# Swapping side chains on a minibinder for phosphatase TM_1254

The target is the phosphorylated carbohydrates phosphatase TM_1254 from Arachnia.

Target sequence: MEQRRLRAVLWDFDGTLVNSEPMWIEHEKDMLARHGASWPEEQFKAQIGEPATVTAQRISESCAGAITVAQAYEELHARICARFEAGEIPFLPGARELLTDIRAHGVPCAMYTSSNKRIMSVIARVVPEFEFIVDGDDVKNPKPDPEGYLQAMRRLGVGPEEVVIIEDSVPGTDAASATGAVVLAVPLLGRPGAAPRRVLREGGLTGLDFAGLEKIWRNQW

Starting binder: PRYDFASSSGSGSSGGFTIAEVLQVLEELLEMYEEAVAAGDLERARDIFELMILFYREYLRLKRQQ

Backbone model:
Amino acid sequence: MEQRRLRAVLWDFDGTLVNSEPMWIEHEKDMLARHGASWPEEQFKAQIGEPATVTAQRISESCAGAITVAQAYEELHARICARFEAGEIPFLPGARELLTDIRAHGVPCAMYTSSNKRIMSVIARVVPEFEFIVDGDDVKNPKPDPEGYLQAMRRLGVGPEEVVIIEDSVPGTDAASATGAVVLAVPLLGRPGAAPRRVLREGGLTGLDFAGLEKIWRNQW
Amino acid sequence: PRYDFASSSGSGSSGGFTIAEVLQVLEELLEMYEEAVAAGDLERARDIFELMILFYREYLRLKRQQ
């Protein structure tokens, strides 16, 4: 008797599993203040989605070189990594609960993220529920290219019809949809449009368990 | 999301580093590395070394565009 089943769940990191941006902004504010500088609140928000090297450069410039670009970059990453290493993971509501419940049902999880290997090496140690993490340094073609999600599927030995991909962003959901898999879209900042087998869930992951996720997946086939 | 360097595609960012800026950061990292080694802080020295590799790869990428 042949019966199709949900064999794996693939996750994005920022905006889906965690929201790390308040943590980055906290450290940026502290670094500026220690050197007698400050930014308007809108400038901190403007760093979201910019390269971390550019943010480090802007900090150095705002401090008149009292802290170098290298020092700013290293301090920000070291402080974020130290907090993650200590178990301070800013999980979005419902995300940890869903991850735990998926694993309790014996279904493997893997991650694909744009974040760099330094940060994700820490996450891999402190959030061991993931079989592996494909990070931004592992792909040639970033989101919205499906490369990273396809790489994760190959490593798990599953096809797109056997997985759900959880994503929050327009480029992330486009990457996910390009694989042909079911996509659970949980928007945080942007709003993904309609696409085949894409299910929009307002309010994020709160109240969702594995049974609910499996039902979402099954309804798309 | 916080990634490391501006992409040539789709980013729209004007804040990419020049070759001169990458070389300056590499000089700063070398000083930090030497300080960490001298202090016996081997974990910090390793982290800085990995960052030097990251910026050196960016230097090579930018050189190929010349």

All structures and effects on binding here are computed, and none has been tested by experiment.

## 1. What does F to Y at binder position 55 do?

Predicted affinity falls sharply. F55, in the binder's second helix, rests against target T53, while the Y variant cannot be placed reliably on the target. The added hydroxyl may lack room or a polar partner. F stays.

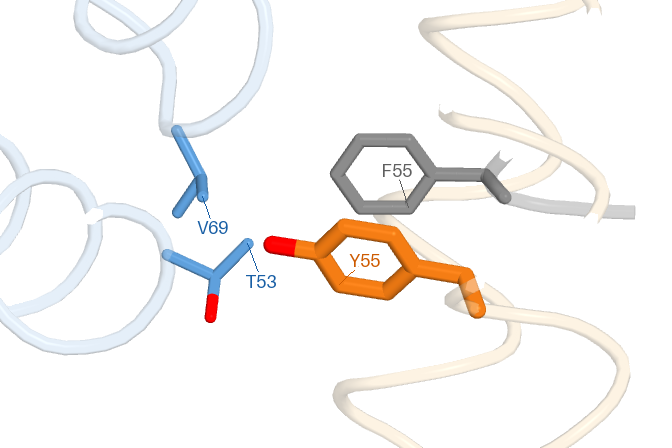
F to Y at position 55 near target T53 and V69, with the old side chain gray, the new one orange and target residues blue. Each close-up shows one of several predicted models, with close polar atoms joined by dashes; only those that persist from model to model count as bonds in the text.

## 2. How does F to L at position 17 fare?

It is predicted to bind better and becomes the incumbent. In the binder's loop, F17 touches target T53, V54, Q57 and V69, whereas L keeps only T53 and V54. Elsewhere, binder R44 gains a salt bridge to target E74, binder L51 reaches E74, and binder F55 meets Y73. The smaller side chain may let the second helix settle closer.

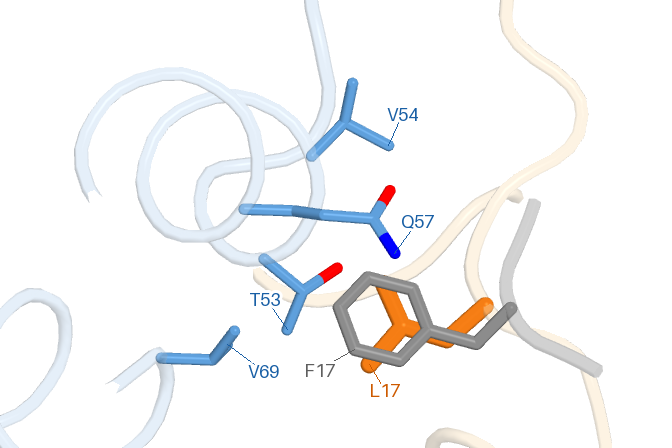
F to L at position 17, with target T53, V54, Q57 and V69.

## 3. What about L to F at position 51?

Predicted affinity rises, and the swap is kept. From the second helix, L51 contacts target Y73 and E74, and F extends this to H77 and R118. A broad aromatic ring plausibly covers this patch of long and ring-bearing side chains more fully.

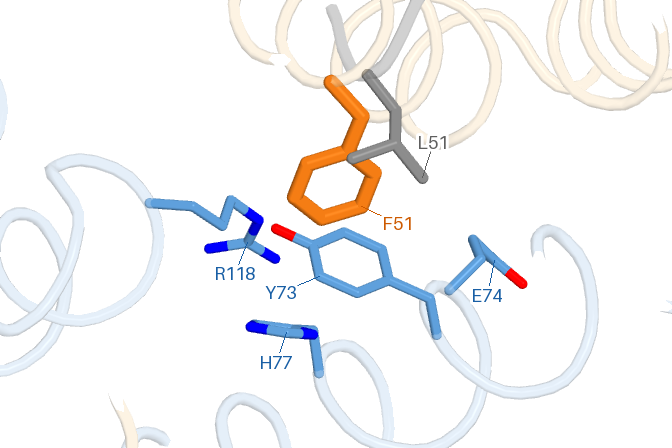
L to F at position 51, with target Y73, E74, H77 and R118.

## 4. What comes of G to E at position 15 with L to A at position 29?

The pair scores far below the incumbent and is dropped. Binder G15, in the loop, grazes target V54, while E finds no lasting partner. In the first helix, A29 retains little of L29's contact with target A70. Binder R44 also loses its salt bridge, and binder F51 loses target H77 and R118. Reduced loop flexibility or thinner packing could be responsible, but neither swap is isolated.

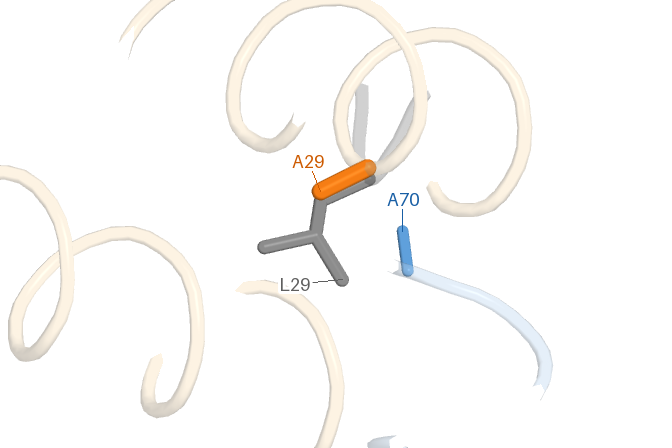
L to A at position 29, with target A70.

## 5. And P to R at position 1 with L to F at position 29?

Together they are predicted to stabilize the complex, and both enter the incumbent. At the binder's tip, P1 only brushes the target. R1 forms salt bridges with target E21 and E28, hydrogen-bonds to that E21 through its backbone, and lies against W24, Q47 and A52. Binder R2 leaves target E21 and W24 for D14, S115 and D168, so both arginines have acidic partners. Binder F29 adds target Y73 to the A70 contact that L makes. This round alone cannot divide the credit.

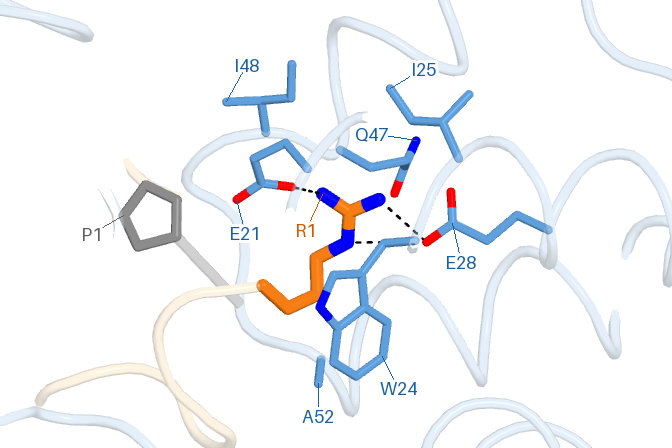
P to R at position 1, the old binder laid onto the new pose, with target E21, W24, I25, E28, Q47, I48 and A52.

## 6. What follows from L to A at position 54?

The design is predicted to bind worse, so L stays. This second-helix residue skims target Y73, N116 and D137, while A sits against N116. Despite a new salt bridge from binder E50 to target R118, binder R1, R2 and Y3 each lose a hydrogen bond. The cost may lie in that loosened tail, though the local contacts do not explain it.

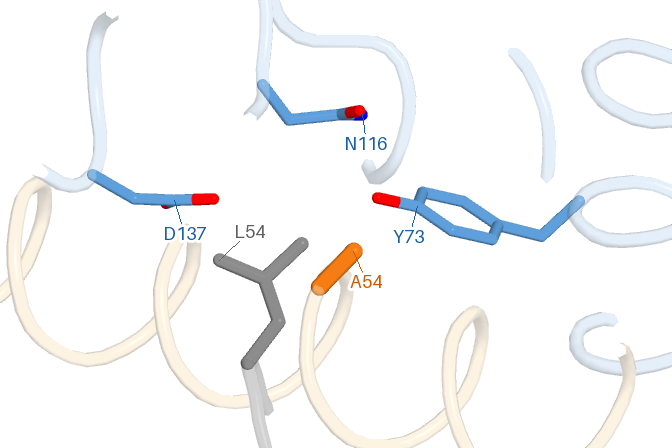
L to A at position 54, with target Y73, N116 and D137.

## 7. How does F to L at position 29 compare?

Predicted affinity is about the same, and the incumbent keeps F. L still touches target A70 but gives up Y73, so the ring's extra contact seems dispensable. Because this variant retains binder R1, it suggests that the swap at position 1 supplies most of the gain in round 5.

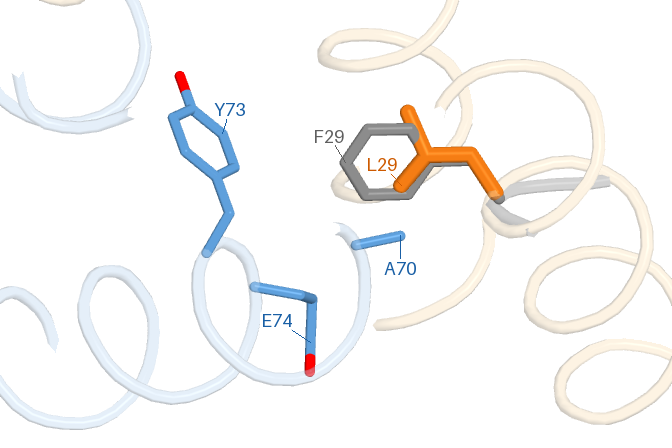
F to L at position 29, with target A70, Y73 and E74.

## 8. What happens with Y to F at position 3?

It scores level with the incumbent, which keeps Y. In the binder's tail, F loses the hydrogen bond to the backbone of target G49 and the contact with S114. It still lies along E50 and P51 and pairs backbone to backbone with A52, so the hydroxyl appears to add little.

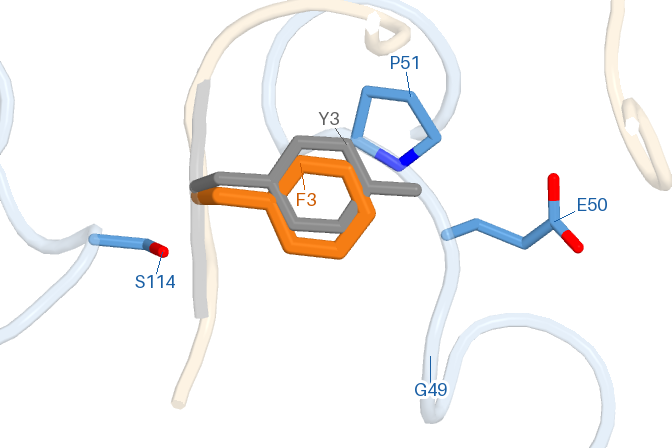
Y to F at position 3, with target G49, E50, P51 and S114.

## 9. What do V to A at position 25 and L to D at position 54 do?

Predicted binding is essentially unchanged, and neither is kept. In the first helix, A25 largely loses V25's contact with target V69 and A70, while binder D54 puts a negative charge near target D137. New hydrogen bonds from binder D4 to target A52 and H77 may offset these apparent costs. Position 54 evidently need not be hydrophobic, at least in this pairing.

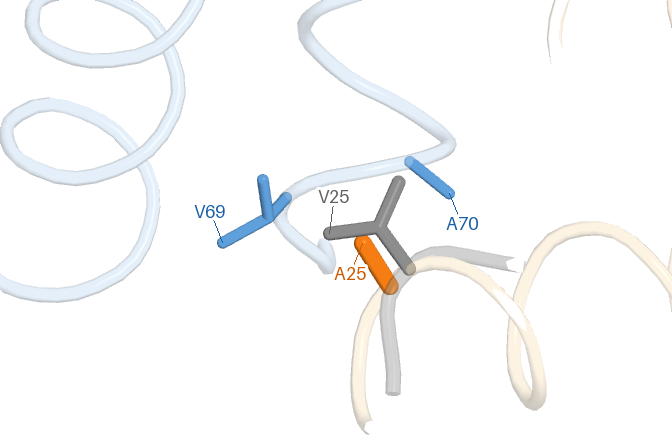
V to A at position 25, with target V69 and A70.

## 10. How does R to K at position 2 turn out?

The swap is computed to be neutral, and R remains. K preserves the salt bridge to target D168, the backbone pairing with S115 and contact with D14. It loses L189 and the hydrogen bond to D14's backbone. A positive charge on a long side chain seems sufficient here.

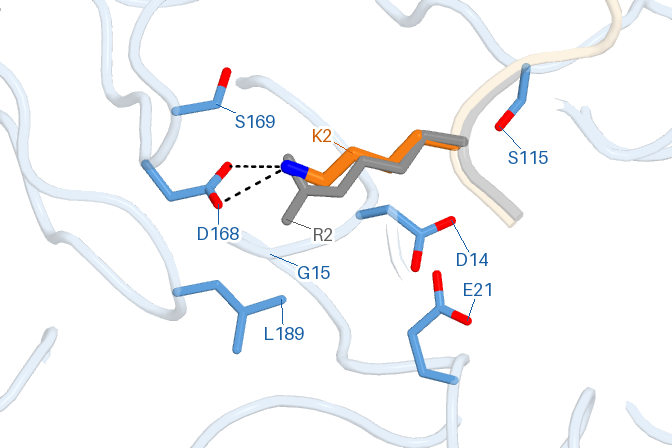
R to K at position 2, with target D14, G15, E21, S115, D168, S169 and L189.

## 11. What about E to L at binder position 28?

It is computed to be highly unfavorable, with no dependable bound structure, and is discarded. Binder E28, in the first helix, touches target T68 and hydrogen-bonds to the backbone of V69 and A70. These residues begin a target helix, whose exposed NH groups the carboxylate probably caps. L cannot accept such bonds.

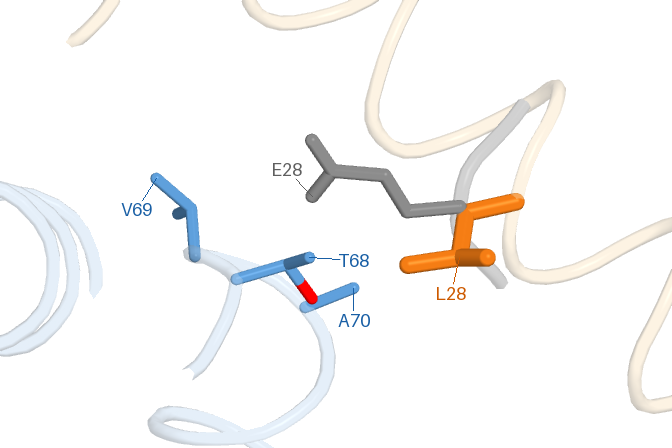
E to L at position 28, with target T68, V69 and A70.

## 12. And E to R at position 28?

Predicted affinity falls steeply, so E stays. The model finds no convincing placement for this variant. R is polar, but it donates hydrogen bonds where E accepts them, and its positive charge is likely a poor match for the start of a helix.

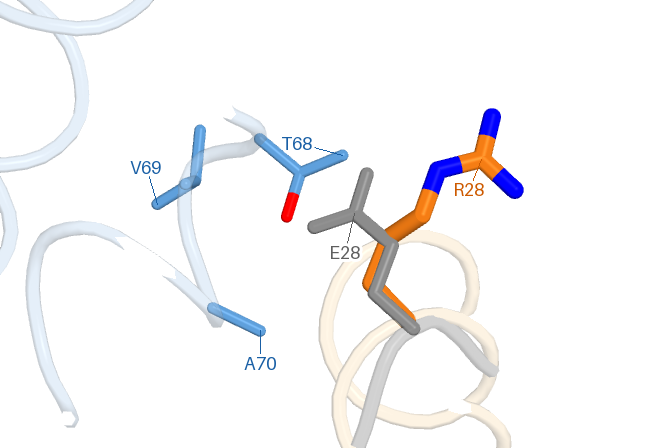
E to R at position 28, laid onto the earlier design's pose, with target T68, V69 and A70.

## 13. What does E to I at position 28 bring?

This variant scores far below the incumbent and is set aside, its position on the target uncertain. Branching closer to the backbone than in L still supplies no acceptor for target V69 and A70.

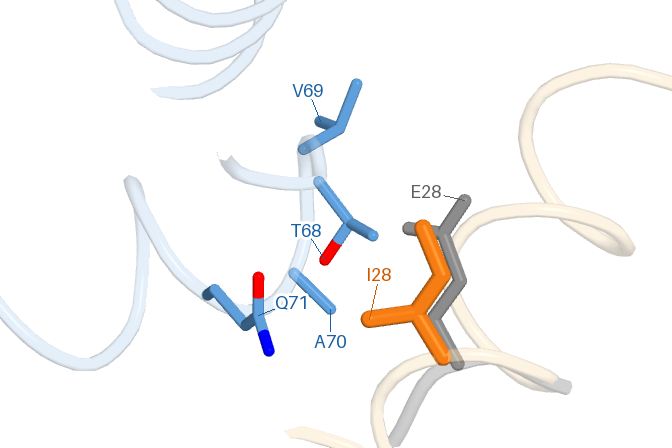
E to I at position 28, laid onto the earlier design's pose, with target T68, V69, A70 and Q71.

## 14. How does F to L at position 55 fare?

It is predicted to bind worse, and F stays. Binder F55 now contacts target T53 and Y73, whereas L holds neither steadily. Together with round 1, this suggests a site that needs the reach of a ring but does not accommodate an added hydroxyl.

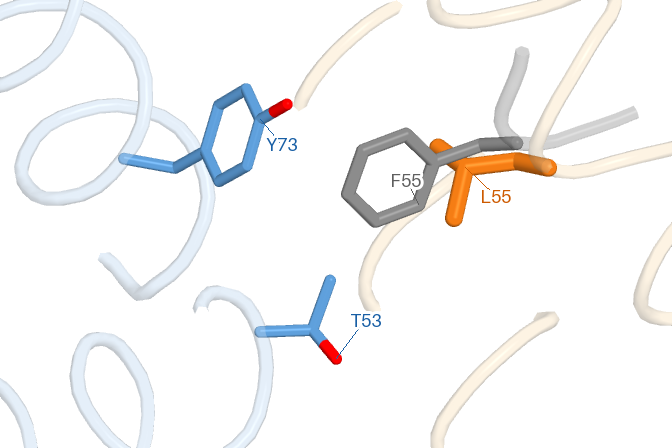
F to L at position 55, with target T53 and Y73.

## 15. What comes of F to R at position 29?

The swap is predicted to destabilize the complex severely and is not kept. Binder F29 lies against target A70 and Y73, while the R variant yields no trustworthy arrangement. Since L serves about as well as F, the likely problem is a charge forced into a nonpolar contact.

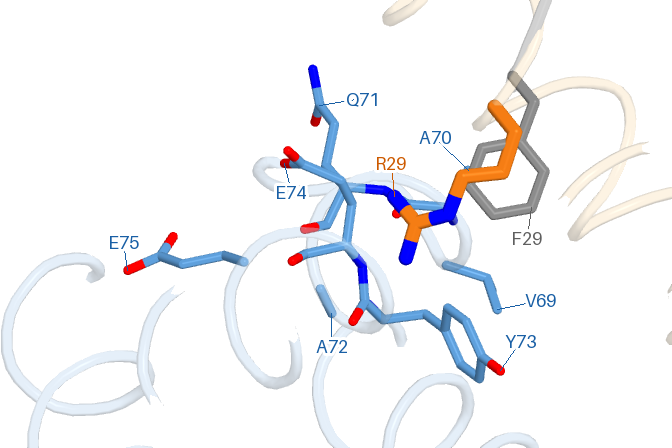
F to R at position 29, laid onto the earlier design's pose, with target V69 through E75.

## 16. What about Y to F at position 3 with A to E at position 39?

Predicted affinity hardly moves, and the incumbent stands. Binder F3 again loses the bond to target G49 while staying against G49, E50 and P51. Position 39, in the first helix, has no persistent target contact as A or E, which fits its apparent indifference.

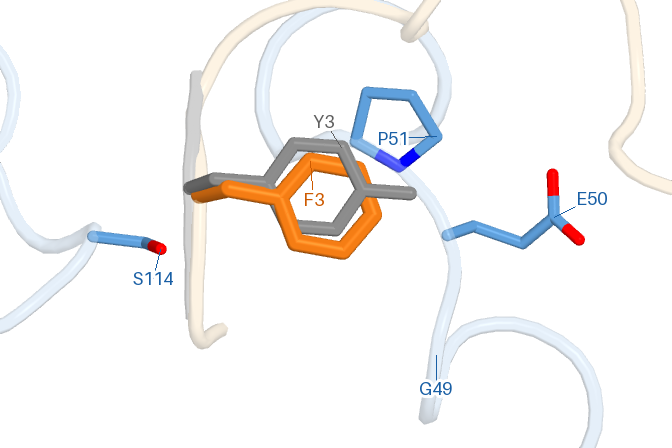
Y to F at position 3, with target G49, E50, P51 and S114.

## 17. What does E to M at position 28 do?

The design is predicted to bind far worse, without a credible docked structure, and E is retained. M has similar length and flexibility but no carboxylate, which again points to the bonds with the backbone of target V69 and A70.

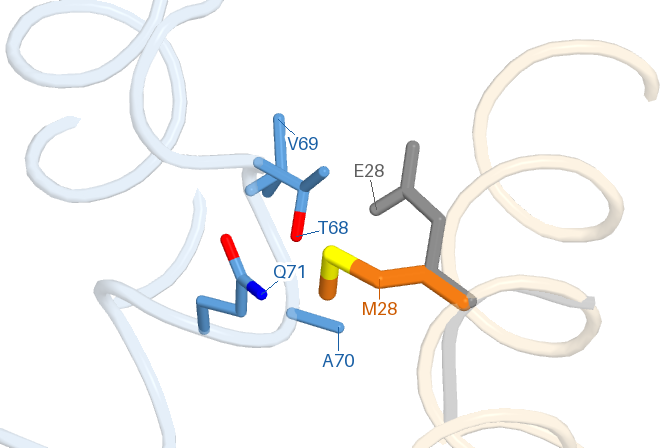
E to M at position 28, laid onto the earlier design's pose, with target T68, V69, A70 and Q71.

## What this target wants from a binder

The best design comes from round 5 and carries P to R at position 1, F to L at 17, L to F at 29 and L to F at 51. It is predicted to bind far better than the start, with a confidently modelled interface.

Final binder: RRYDFASSSGSGSSGGLTIAEVLQVLEEFLEMYEEAVAAGDLERARDIFEFMILFYREYLRLKRQQ

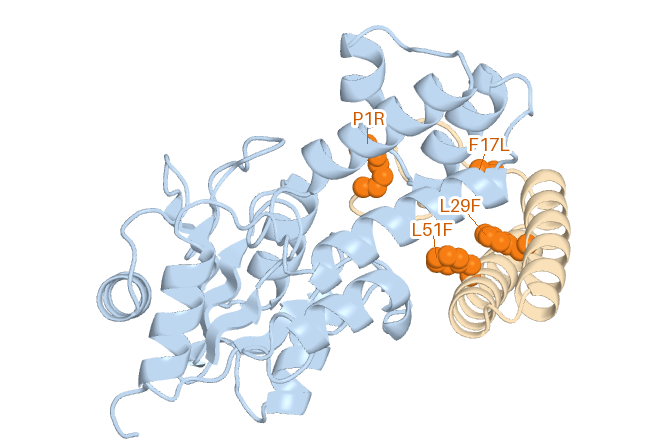
The whole final complex, with the target pale blue, the binder pale orange and side chains that differ from the start as orange spheres.

The predictions favor a positively charged tail, with binder R1 meeting target E21 and E28, and R or K at position 2 meeting D168. Either Y or F suits position 3, along target E50 and P51. Further along the loop, L is preferred to F at position 17.

In the first helix, they favor E at position 28 against the backbone of target V69 and A70, and nonpolar L or F at 29. In the second, they favor F at 51, across target Y73, E74, H77 and R118, and F at 55, against T53 and Y73.

The predictions argue most strongly against nonpolar or positive replacements for binder E28, R at 29, Y at 55, and E at 15 combined with A at 29. L at 55 and A at 54 carry smaller predicted costs.